Interviewer: How does an antibody grip a surface where long, charged side chains lie among rings and glycines? That is the problem posed by this site on a PadR N-terminal domain-containing transcription regulator from a Planctomycetota bacterium.

The target is: MNLQPLVLALLEGGPLYGYLIAQRARKKAGLKWEEGTLYPLLHKMERGGLVRSEWREAPGERRRKYYALTRSGHAALAGARTDWREQVKAVSRILLGGRHADAR

The starting antibody Fv, numbered sequentially along each chain, is: VH: EVQLQQFGAELVKPGASVKISCKASGYGVEYLVIDWVKQSHGKSLEWIGDIGLDPGLKVYNQKFKGKATLTVDKSSSTAYMELRSLTSEDTAIYYCAREGIFSYDHWGQGTSVTVSS VL: DIVMTQSPSSLSVSAGEKVTMSCKSSQSRTPSDDANYLFAWYQQKPGQPPKLLISGATIRESGVPDRFTGSGSGTDFTLTISSVQAEDLAVYYCQNHGGLMATFGAGTKLELK

Structure prediction before any mutation:
């Protein structure tokens, strides 16, 4: 499973630190991402220019490493959504025989 | 700890092109995203676009497509902006800035571009 | 398009006075982590590049004096200088840092009488 589009989508709303990214994946879709999966992916995405990271201390909070989309990361998310919509459409024509889809 | 170096002034003729530079130095520069910002005399700051130093992915403000071209030389950690078909409307100071997640936390000194007839 | 509206456009005050300036965003933004707005204040002195004062609407950058305070939420943000000093003469810009575009306000010019 390619998790990169999902991480892009979870970061669309703004910066998050790694624990929050994993928590939201669990809450939204029941996906359980381990640190050994998520952080290497975040590093790869940063090396690819799709995300950036920086350390941040909020008042009264311990220091955390935040991740955010670059503007190129936002473009990649839009492309990934387009690709997914086309894939779902094509697969549905074969697998579901053109039955009603939730693509309205 | 990151430093952005720009050089001070370019005097150019209408219709010409100019290429200005922003050299990044310091720790951790390979993942930097560099933003370019225009400031005409007595006016506010206007975002032009951004570019990552490696792998050089870029995004433009639609207003500046066709006017500005952003490139990088990753071996020297230098971002470039080329302005083409210069007019008096392009006379401004052009800043590069490091894009942090929450702000532009470091700025170059700016390059003054003067387009004179 | 997000528009940042600053007011007033200029202020003339005496040293030691309290100064308040405002910035309004055309779109409300909720912080993704419930704590950090993507909103910043910059100071620009004559002949210099902008200098970051405050990020996250309220967090002072290292080295920024305590007299500078950022506040606000949603669409309405305020920069306060509790006791203006001569070195504070500058134009102050607010900025929406989030999303697809960086958008700056038109600036508030601070002058001393």
């Amino acid at each position: 499973m390619n998790l990169q589009p999902l991480v892009l989508a979870l970061l669309e709303g703004g910066p998050l630190y790694g624990y929050l990214i994993a928590q939201r994946a669990r809450k939204k879709a029941g996906l359980k991402w381990e640190e050994g999966t998520l952080y290497p992916l975040l590093h790869k995405m940063e090396r690819g220019g799709l995300v950036r990271s920086e350390w941040r201390e909020a008042p009264g909070e311990r220091r955390r490493k935040y991740y955010a989309l670059t503007r190129s990361g936002h473009a990649a998310l839009a492309g990934a959504r387009t690709d997914w919509r086309e894939q779902v459409k094509a697969v549905s024509r074969i697998l579901l025989g053109g039955r009603h889809a939730d693509a309205r | 700890e990151v430093q952005l170096q720009q050089f001070g002034a370019e005097l150019v003729k209408p219709g010409a092109s100019v290429k200005i530079s922003c050299k990044a130095s310091g720790y951790g520069v390979e993942y930097l995203v560099i933003d370019w910002v225009k400031q005409s005399h007595g006016k506010s700051l206007e975002w032009i676009g951004d570019i990552g130093l490696d792998p050089g992915l870029k995004v433009y403000n639609q207003k500046f497509k066709g006017k500005a071209t952003l490139t990088v030389d990753k071996s020297s950690s230098t971002a470039y902006m080329e302005l083409r078909s210069l007019t008096s409307e392009d006379t401004a100071i052009y800043y590069c800035a490091r894009e942090g997640i929450f702000s532009y936390d470091h700025w170059g000194q700016g390059t003054s571009v003067t387009v004179s007839s | 398009d997000i528009v940042m509206t600053q007011s007033p456009s200029s202020l003339s005050v005496s040293a030691g006075e309290k100064v308040t300036m405002s910035c309004k965003s055309s779109q409300s933004r909720t912080p993704s982590d419930d704590a950090n707005y993507l909103f910043a204040w910059y100071q620009q002195k004559p002949g210099q590049p902008p200098k970051l004062l405050i990020s996250g609407a309220t967090i002072r950058e290292s080295g920024v004096p305590d007299r500078f305070t950022g506040s606000g939420s949603g669409t309405d943000f305020t920069l306060t200088i509790s006791s203006v000093q001569a070195e504070d003469l500058a134009v102050y810009y607010c900025q929406n840092h989030g999303g697809l575009m960086a958008t700056f306000g038109a600036g508030t010019k601070l002058e001393l009488k």

Designer: Charges need partners, and nonpolar surfaces need a close fit. Every structure and outcome here comes from computation, with no laboratory measurement behind it.

Interviewer: Take heavy F to D at position 102 and light L to T at position 100. Does binding improve?

Designer: No, it is predicted to decline. Heavy F102 rests against the target's P15, R56 and Y66, whereas aspartate only forms a salt bridge with R56. Light T100 keeps target H74 and adds A75, but drops a backbone hydrogen bond to R71. Heavy D35 and D50 also lose their salt bridges to R71. The new charge pair apparently cannot cover these losses.

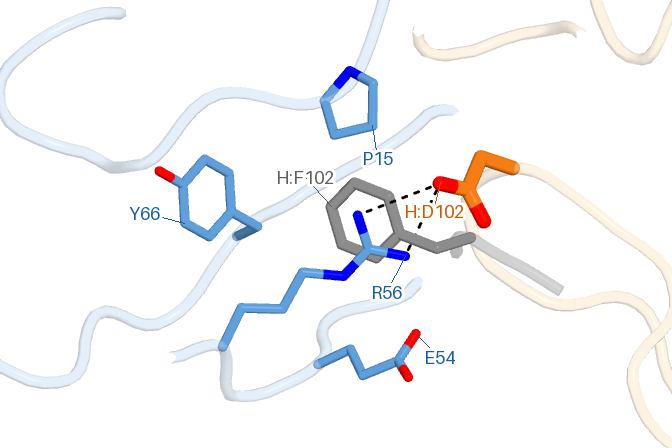
Heavy F102D by target P15, E54, R56 and Y66, with the old side chain gray, the new one orange and the target blue. Here and below, any dashes link polar atoms that lie close in one sampled model; only those that persist from model to model count as bonds in the text.

Interviewer: Is heavy P to N at position 55, with heavy I to K at position 101, worth it?

Designer: Probably not; predicted binding falls sharply, with no reliable binding arrangement. P55 originally touches target G48. I101, in CDR-H3, nestles against target P15 and the strand residues R52 to E54 and Y66 to A68. Burying lysine there could be costly, though the mutations are not separated.

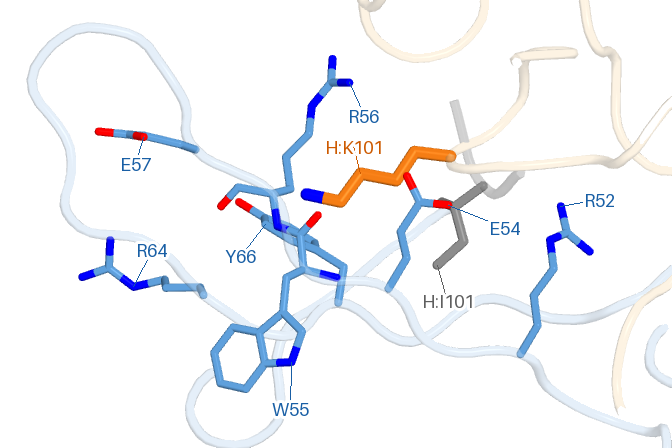
Heavy I101K, laid onto the earlier pose, near target R52, E54, R56 and Y66.

Interviewer: Does heavy G to N at position 100, with light M to N at position 101, damage binding?

Designer: It does; modelled binding suffers badly, and the antibody finds no dependable placement. Heavy G100 only grazes target R52 and E54, and light M101 grazes R71. Such faint contacts explain little, but glycine may allow a loop shape that asparagine disturbs.

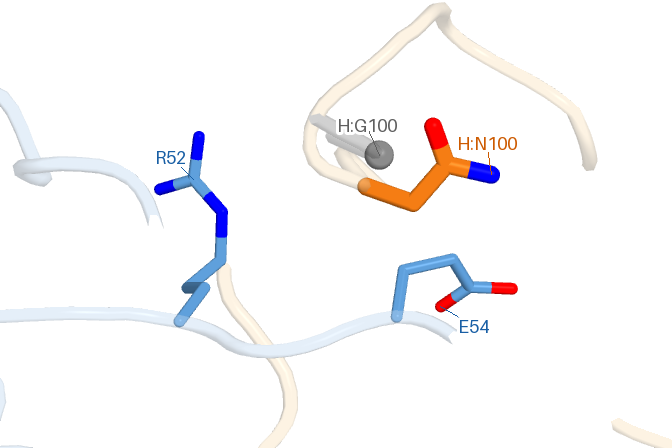
Heavy G100N beside target R52 and E54.

Interviewer: How would you classify binding with heavy D to E at position 50 and light L to R at position 100?

Designer: Decreased, in the prediction. The longer heavy E50 trades a salt bridge with target R71 for hydrogen bonds to the backbone of R71 and S72, so preserving charge does not preserve geometry. Light R100 still meets H74 but loses its backbone bond to R71.

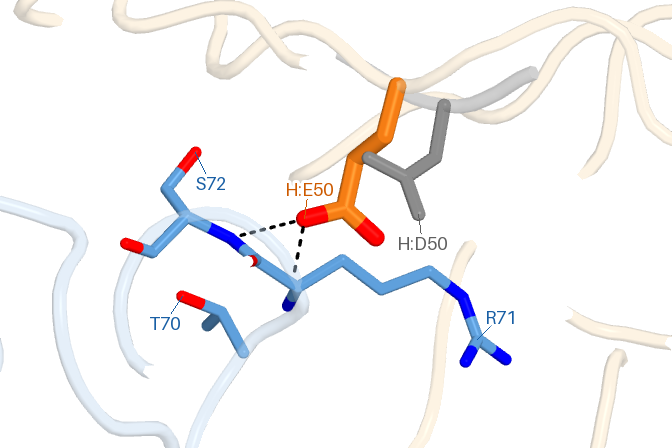
Heavy D50E beside target T70, R71 and S72.

Interviewer: What happens with heavy E to R at position 99 and light I to P at position 59?

Designer: Binding probably deteriorates severely, and the modelled complex is uncertain. Heavy E99 pairs with target R52 and R71, so arginine could turn attraction into repulsion. Proline might also distort CDR-L2, where light I59 lies against target A58 and P59.

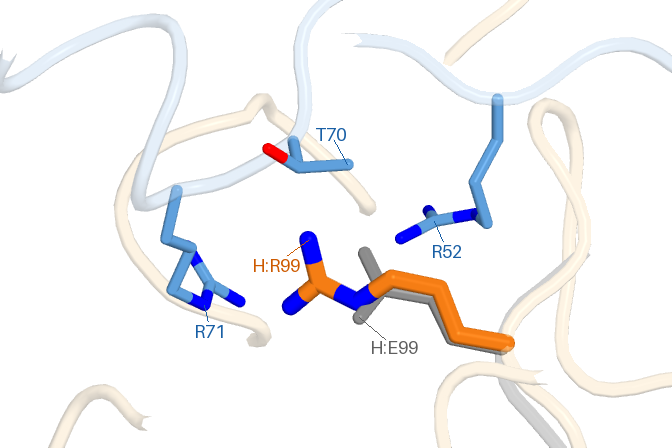
Heavy E99R near target R52, T70 and R71.

Interviewer: Does binding improve with heavy D to Y at position 35 and light N to Y at position 36?

Designer: No, a steep decline is predicted, without a trustworthy structure. Heavy D35 forms a salt bridge with target R71, and light N36 hydrogen-bonds to R56. Bulky rings may not fit where these short polar groups do.

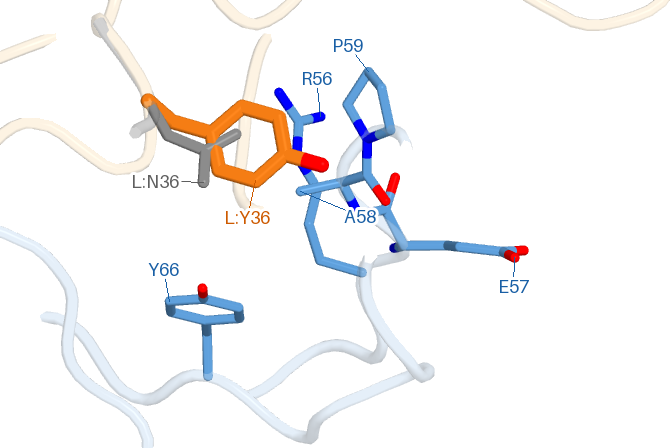
Light N36Y, laid onto the earlier pose, near target R56, A58, P59 and Y66.

Interviewer: Is heavy G to Y at position 100, with light L to V at position 38, worthwhile?

Designer: Probably not; expected binding drops heavily, and no convincing complex emerges. Tyrosine could crowd the target's R52 and E54, while the shorter valine may lose light L38's contact with target P15.

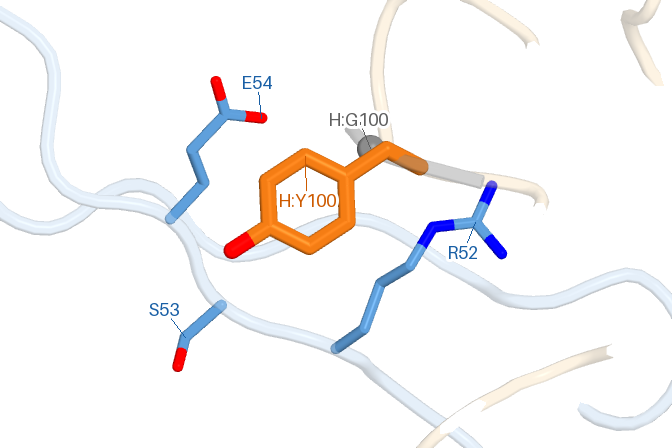
Heavy G100Y beside target R52, S53 and E54.

Interviewer: Does heavy G to Y at position 100 do damage when paired with light S to Y at position 55?

Designer: It does; predicted binding suffers greatly, again with no credible placement. Light S55, a framework residue, normally hydrogen-bonds to target R56. Every replacement of heavy G100 so far accompanies a collapse, suggesting a need for glycine, although each comes with another mutation.

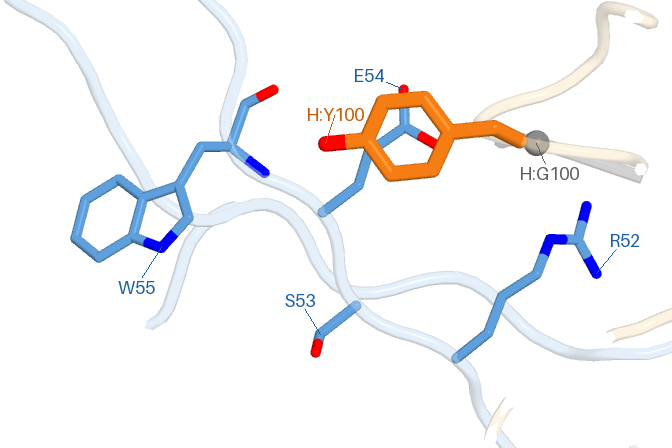
Heavy G100Y, laid onto the earlier pose, near target R52 through W55.

Interviewer: How do you classify heavy E to S at position 99 with heavy F to W at position 102?

Designer: Predicted binding is increased, and this becomes the current lead. Serine gives up the salt bridges to target R52 and R71 but hydrogen-bonds to R52, so position 99 need not be acidic. Tryptophan keeps phenylalanine's partners, target P15, R56 and Y66, and its larger ring may cover them better. Either mutation could drive the gain.

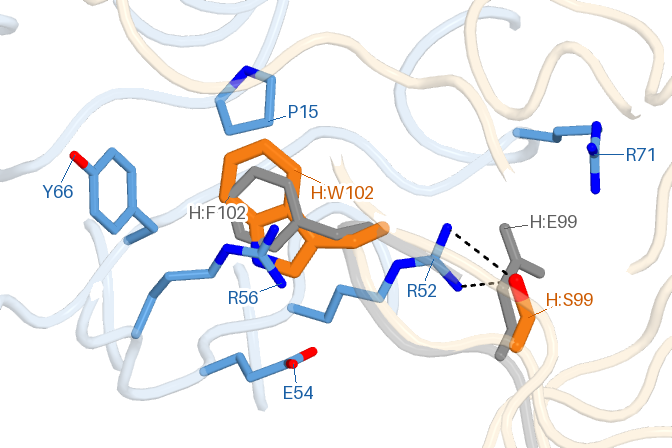
Heavy F102W and E99S among target P15, R52, E54, R56, Y66 and R71.

Interviewer: What happens to that lead with heavy D to Y at position 50 and light M to D at position 101?

Designer: Binding probably deteriorates drastically, leaving no well-defined complex. Heavy D50 sits against target R71, and light M101 is at its fringe. Tyrosine may crowd the arginine, and an acid added nearby does not rescue the pair.

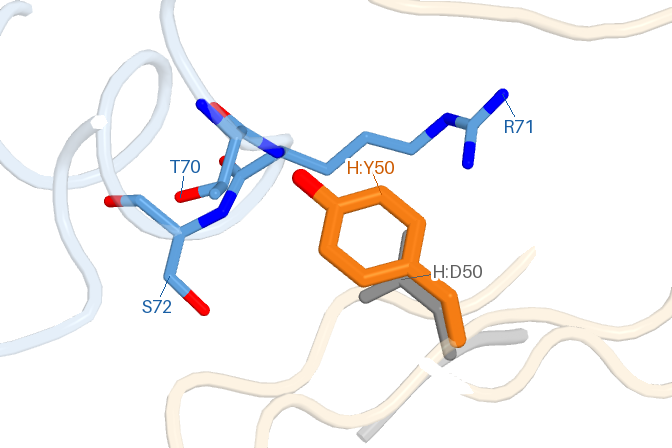
Heavy D50Y, laid onto the earlier pose, near target T70, R71 and S72.

Interviewer: Does heavy P to I at position 55, with light I to V at position 59, improve binding?

Designer: No, computed binding declines. Heavy I55 touches target G48 as proline does, and light position 59 remains marginal, near R56. Heavy Y31 loses target E46 while heavy W102 gains E54, but these shifts offer no clear explanation.

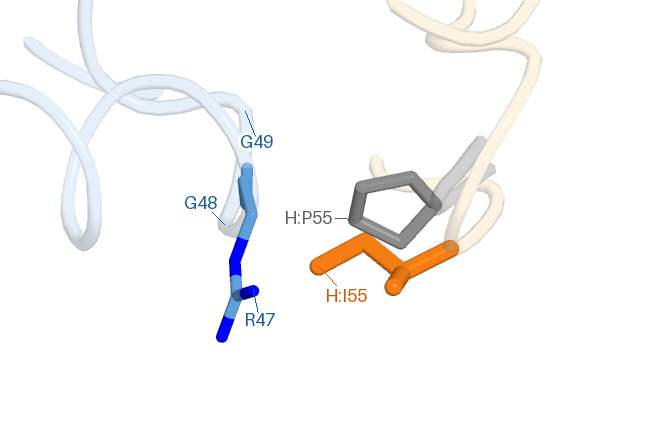
Heavy P55I beside target R47, G48 and G49.

Interviewer: Is heavy Y to R at position 31, with light D to G at position 33, worth having?

Designer: Not for binding; little change is expected, so the lead stays. Heavy Y31 leans on the target's helical E46 and R47. Arginine keeps R47 and hydrogen-bonds to its backbone, while glycine removes light D33's hydrogen bond to target Y66. These effects may cancel, or both may be small.

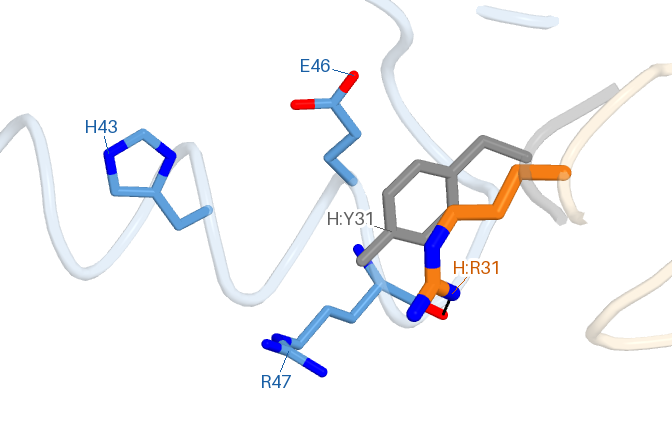
Heavy Y31R near target H43, E46 and R47.

Interviewer: Do light D to A at position 33 and light A to M at position 102 harm binding?

Designer: They do; binding is predicted to suffer. Light A33 touches target L20, and light D34 takes over the bond to Y66. Light M102 loses alanine's faint contact with R71. The cost may lie elsewhere, since heavy Y31 leaves target E46 and R47, and heavy D35 loses its salt bridge to R71.

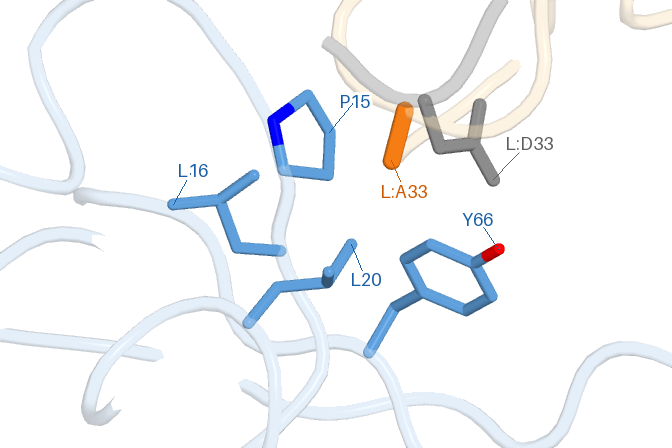
Light D33A near target P15, L16, L20 and Y66.

Interviewer: How would you class light S to Y at position 32 with light A to Q at position 102?

Designer: Decreased, by prediction. Light Y32 spreads over target G14, P15 and Y66 but loses serine's hydrogen bond to the P15 backbone, and Q102 hardly reaches R71. The same heavy Y31 and D35 contacts vanish as in the previous step, so local gains may come at the heavy chain's expense.

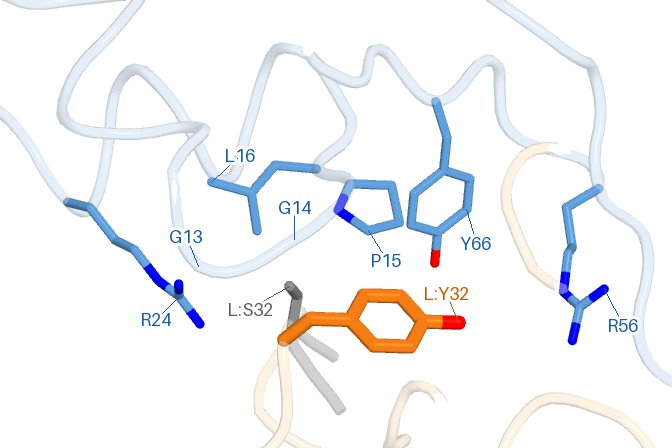
Light S32Y near target G14, P15, R24 and Y66.

Interviewer: What happens with heavy E to T at position 30 and light A to I at position 35?

Designer: Binding probably improves, and both enter the current lead. Heavy position 30 has no lasting target contact either way. Light I35 reaches target E61, where alanine holds nothing. That extra contact might help, as might removing a charge, but neither is isolated.

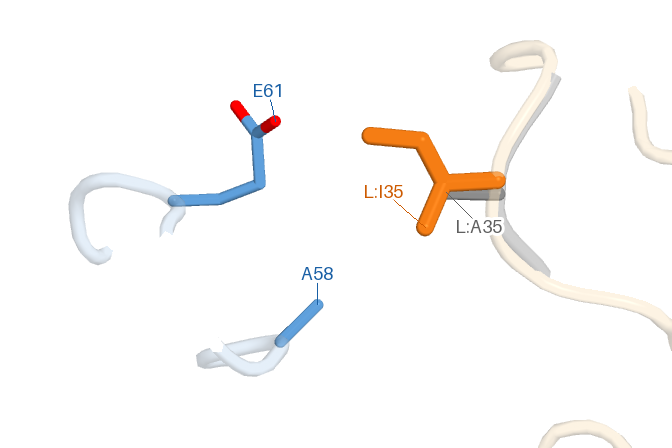
Light A35I near target A58 and E61.

Interviewer: Does binding improve with light D to G at position 33 and light L to K at position 38?

Designer: No, it declines in the model, and the antibody shifts on the target. Glycine loses target Y66, and lysine leaves P15, only brushing L69. Light S55's bond to R56 also goes. Since glycine at 33 is tolerated in an earlier pairing, I suspect the charge replacing leucine beside P15.

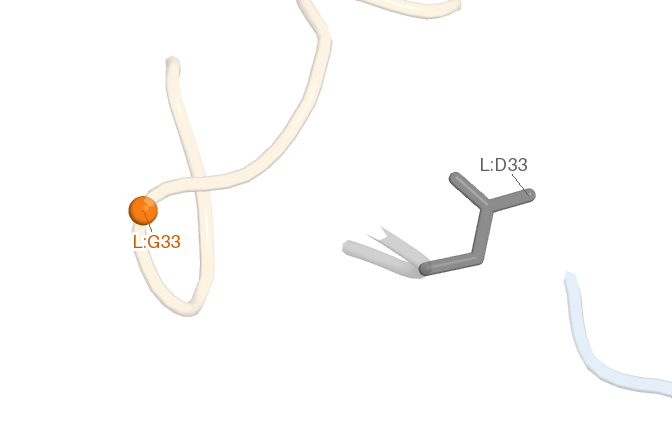
Light D33G, with the old binder laid onto the new pose and no target residue close enough to draw.

Interviewer: Is heavy G to F at position 52, with heavy P to N at position 55, worth it?

Designer: Probably, yes. A gain is predicted, and both join the current lead. Heavy G52 has no stable contact, whereas phenylalanine covers target R47, G48 and G49, where the glycines leave backbone accessible to a ring. Heavy N55 replaces proline's packing with a hydrogen bond to the G48 backbone. Its acceptance here points toward lysine at heavy 101 as the culprit in that earlier step, though the context differs.

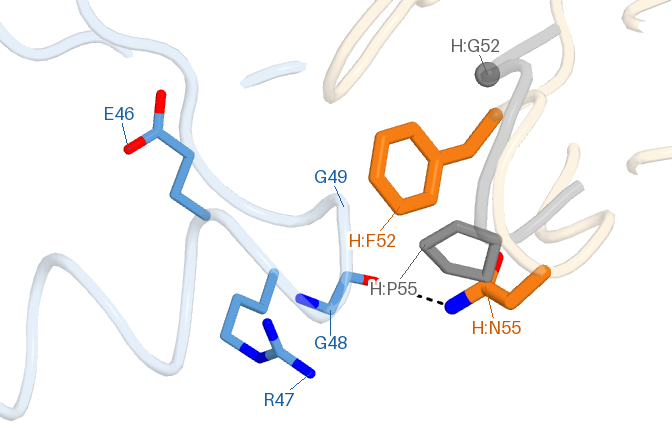
Heavy P55N and G52F beside target E46 through G49.

Interviewer: Does heavy Y to T at position 104, with light I to D at position 35, damage binding?

Designer: It doesn't; predicted binding is about level, and the lead stays. Heavy Y104 only skims target R71, light I35 now only skims A58, and neither replacement holds a contact. This casts doubt on I35 as the source of the earlier gain.

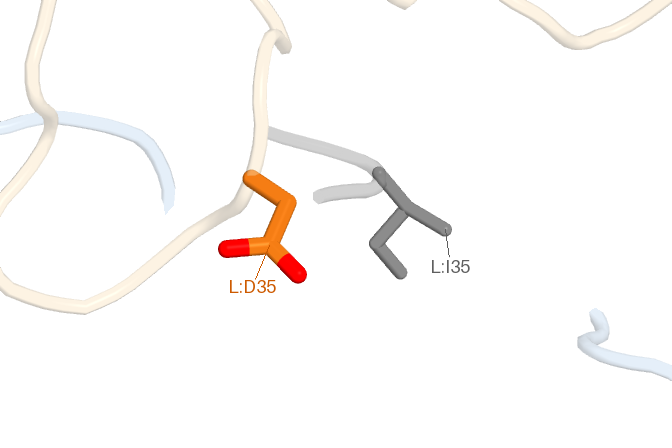
Light I35D, with the old binder laid onto the new pose and no target residue close enough to draw.

Interviewer: Which design comes out best?

Designer: The one carrying heavy T30, F52, N55, S99 and W102 with light I35. It is predicted to bind far better than the start, with a confidently modelled interface.

Its sequence is: VH: EVQLQQFGAELVKPGASVKISCKASGYGVTYLVIDWVKQSHGKSLEWIGDIFLDNGLKVYNQKFKGKATLTVDKSSSTAYMELRSLTSEDTAIYYCARSGIWSYDHWGQGTSVTVSS VL: DIVMTQSPSSLSVSAGEKVTMSCKSSQSRTPSDDINYLFAWYQQKPGQPPKLLISGATIRESGVPDRFTGSGSGTDFTLTISSVQAEDLAVYYCQNHGGLMATFGAGTKLELK

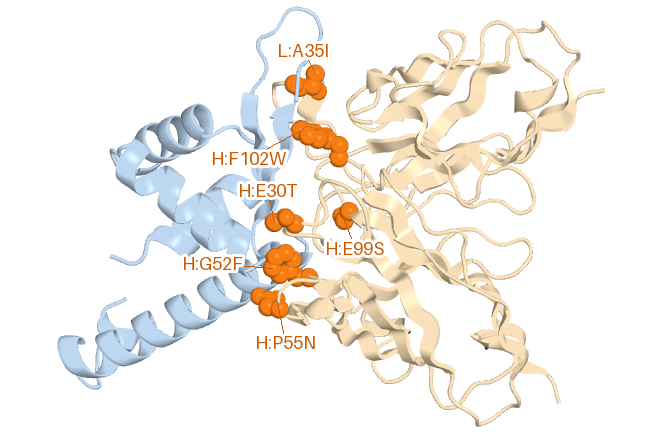
The final complex, with the target pale blue, the binder pale orange and side chains that differ from the start as orange spheres.

Interviewer: What does this target want from a binder?

Designer: Allowing for the pairing of mutations, the predictions favor a nonpolar center: heavy I101 against the target's strands, a large aromatic at heavy 102 over P15, R56 and Y66, and light L38 on P15. Beside it, they favor glycine at heavy 100 and a small polar residue at heavy 99 for target R52.

In CDR-H2, they favor a ring at heavy 52 over target R47 to G49, with asparagine at 55 bonding to backbone. Target R71 is held by heavy W47, D50 and V59 and the CDR-L3 backbone, without the starting salt bridges, so fit appears to matter more than charge pairing alone.

They disfavor charges at the nonpolar center, arginine at heavy 99, and bulky replacements for heavy D35, D50 and G100 or light N36 and S55.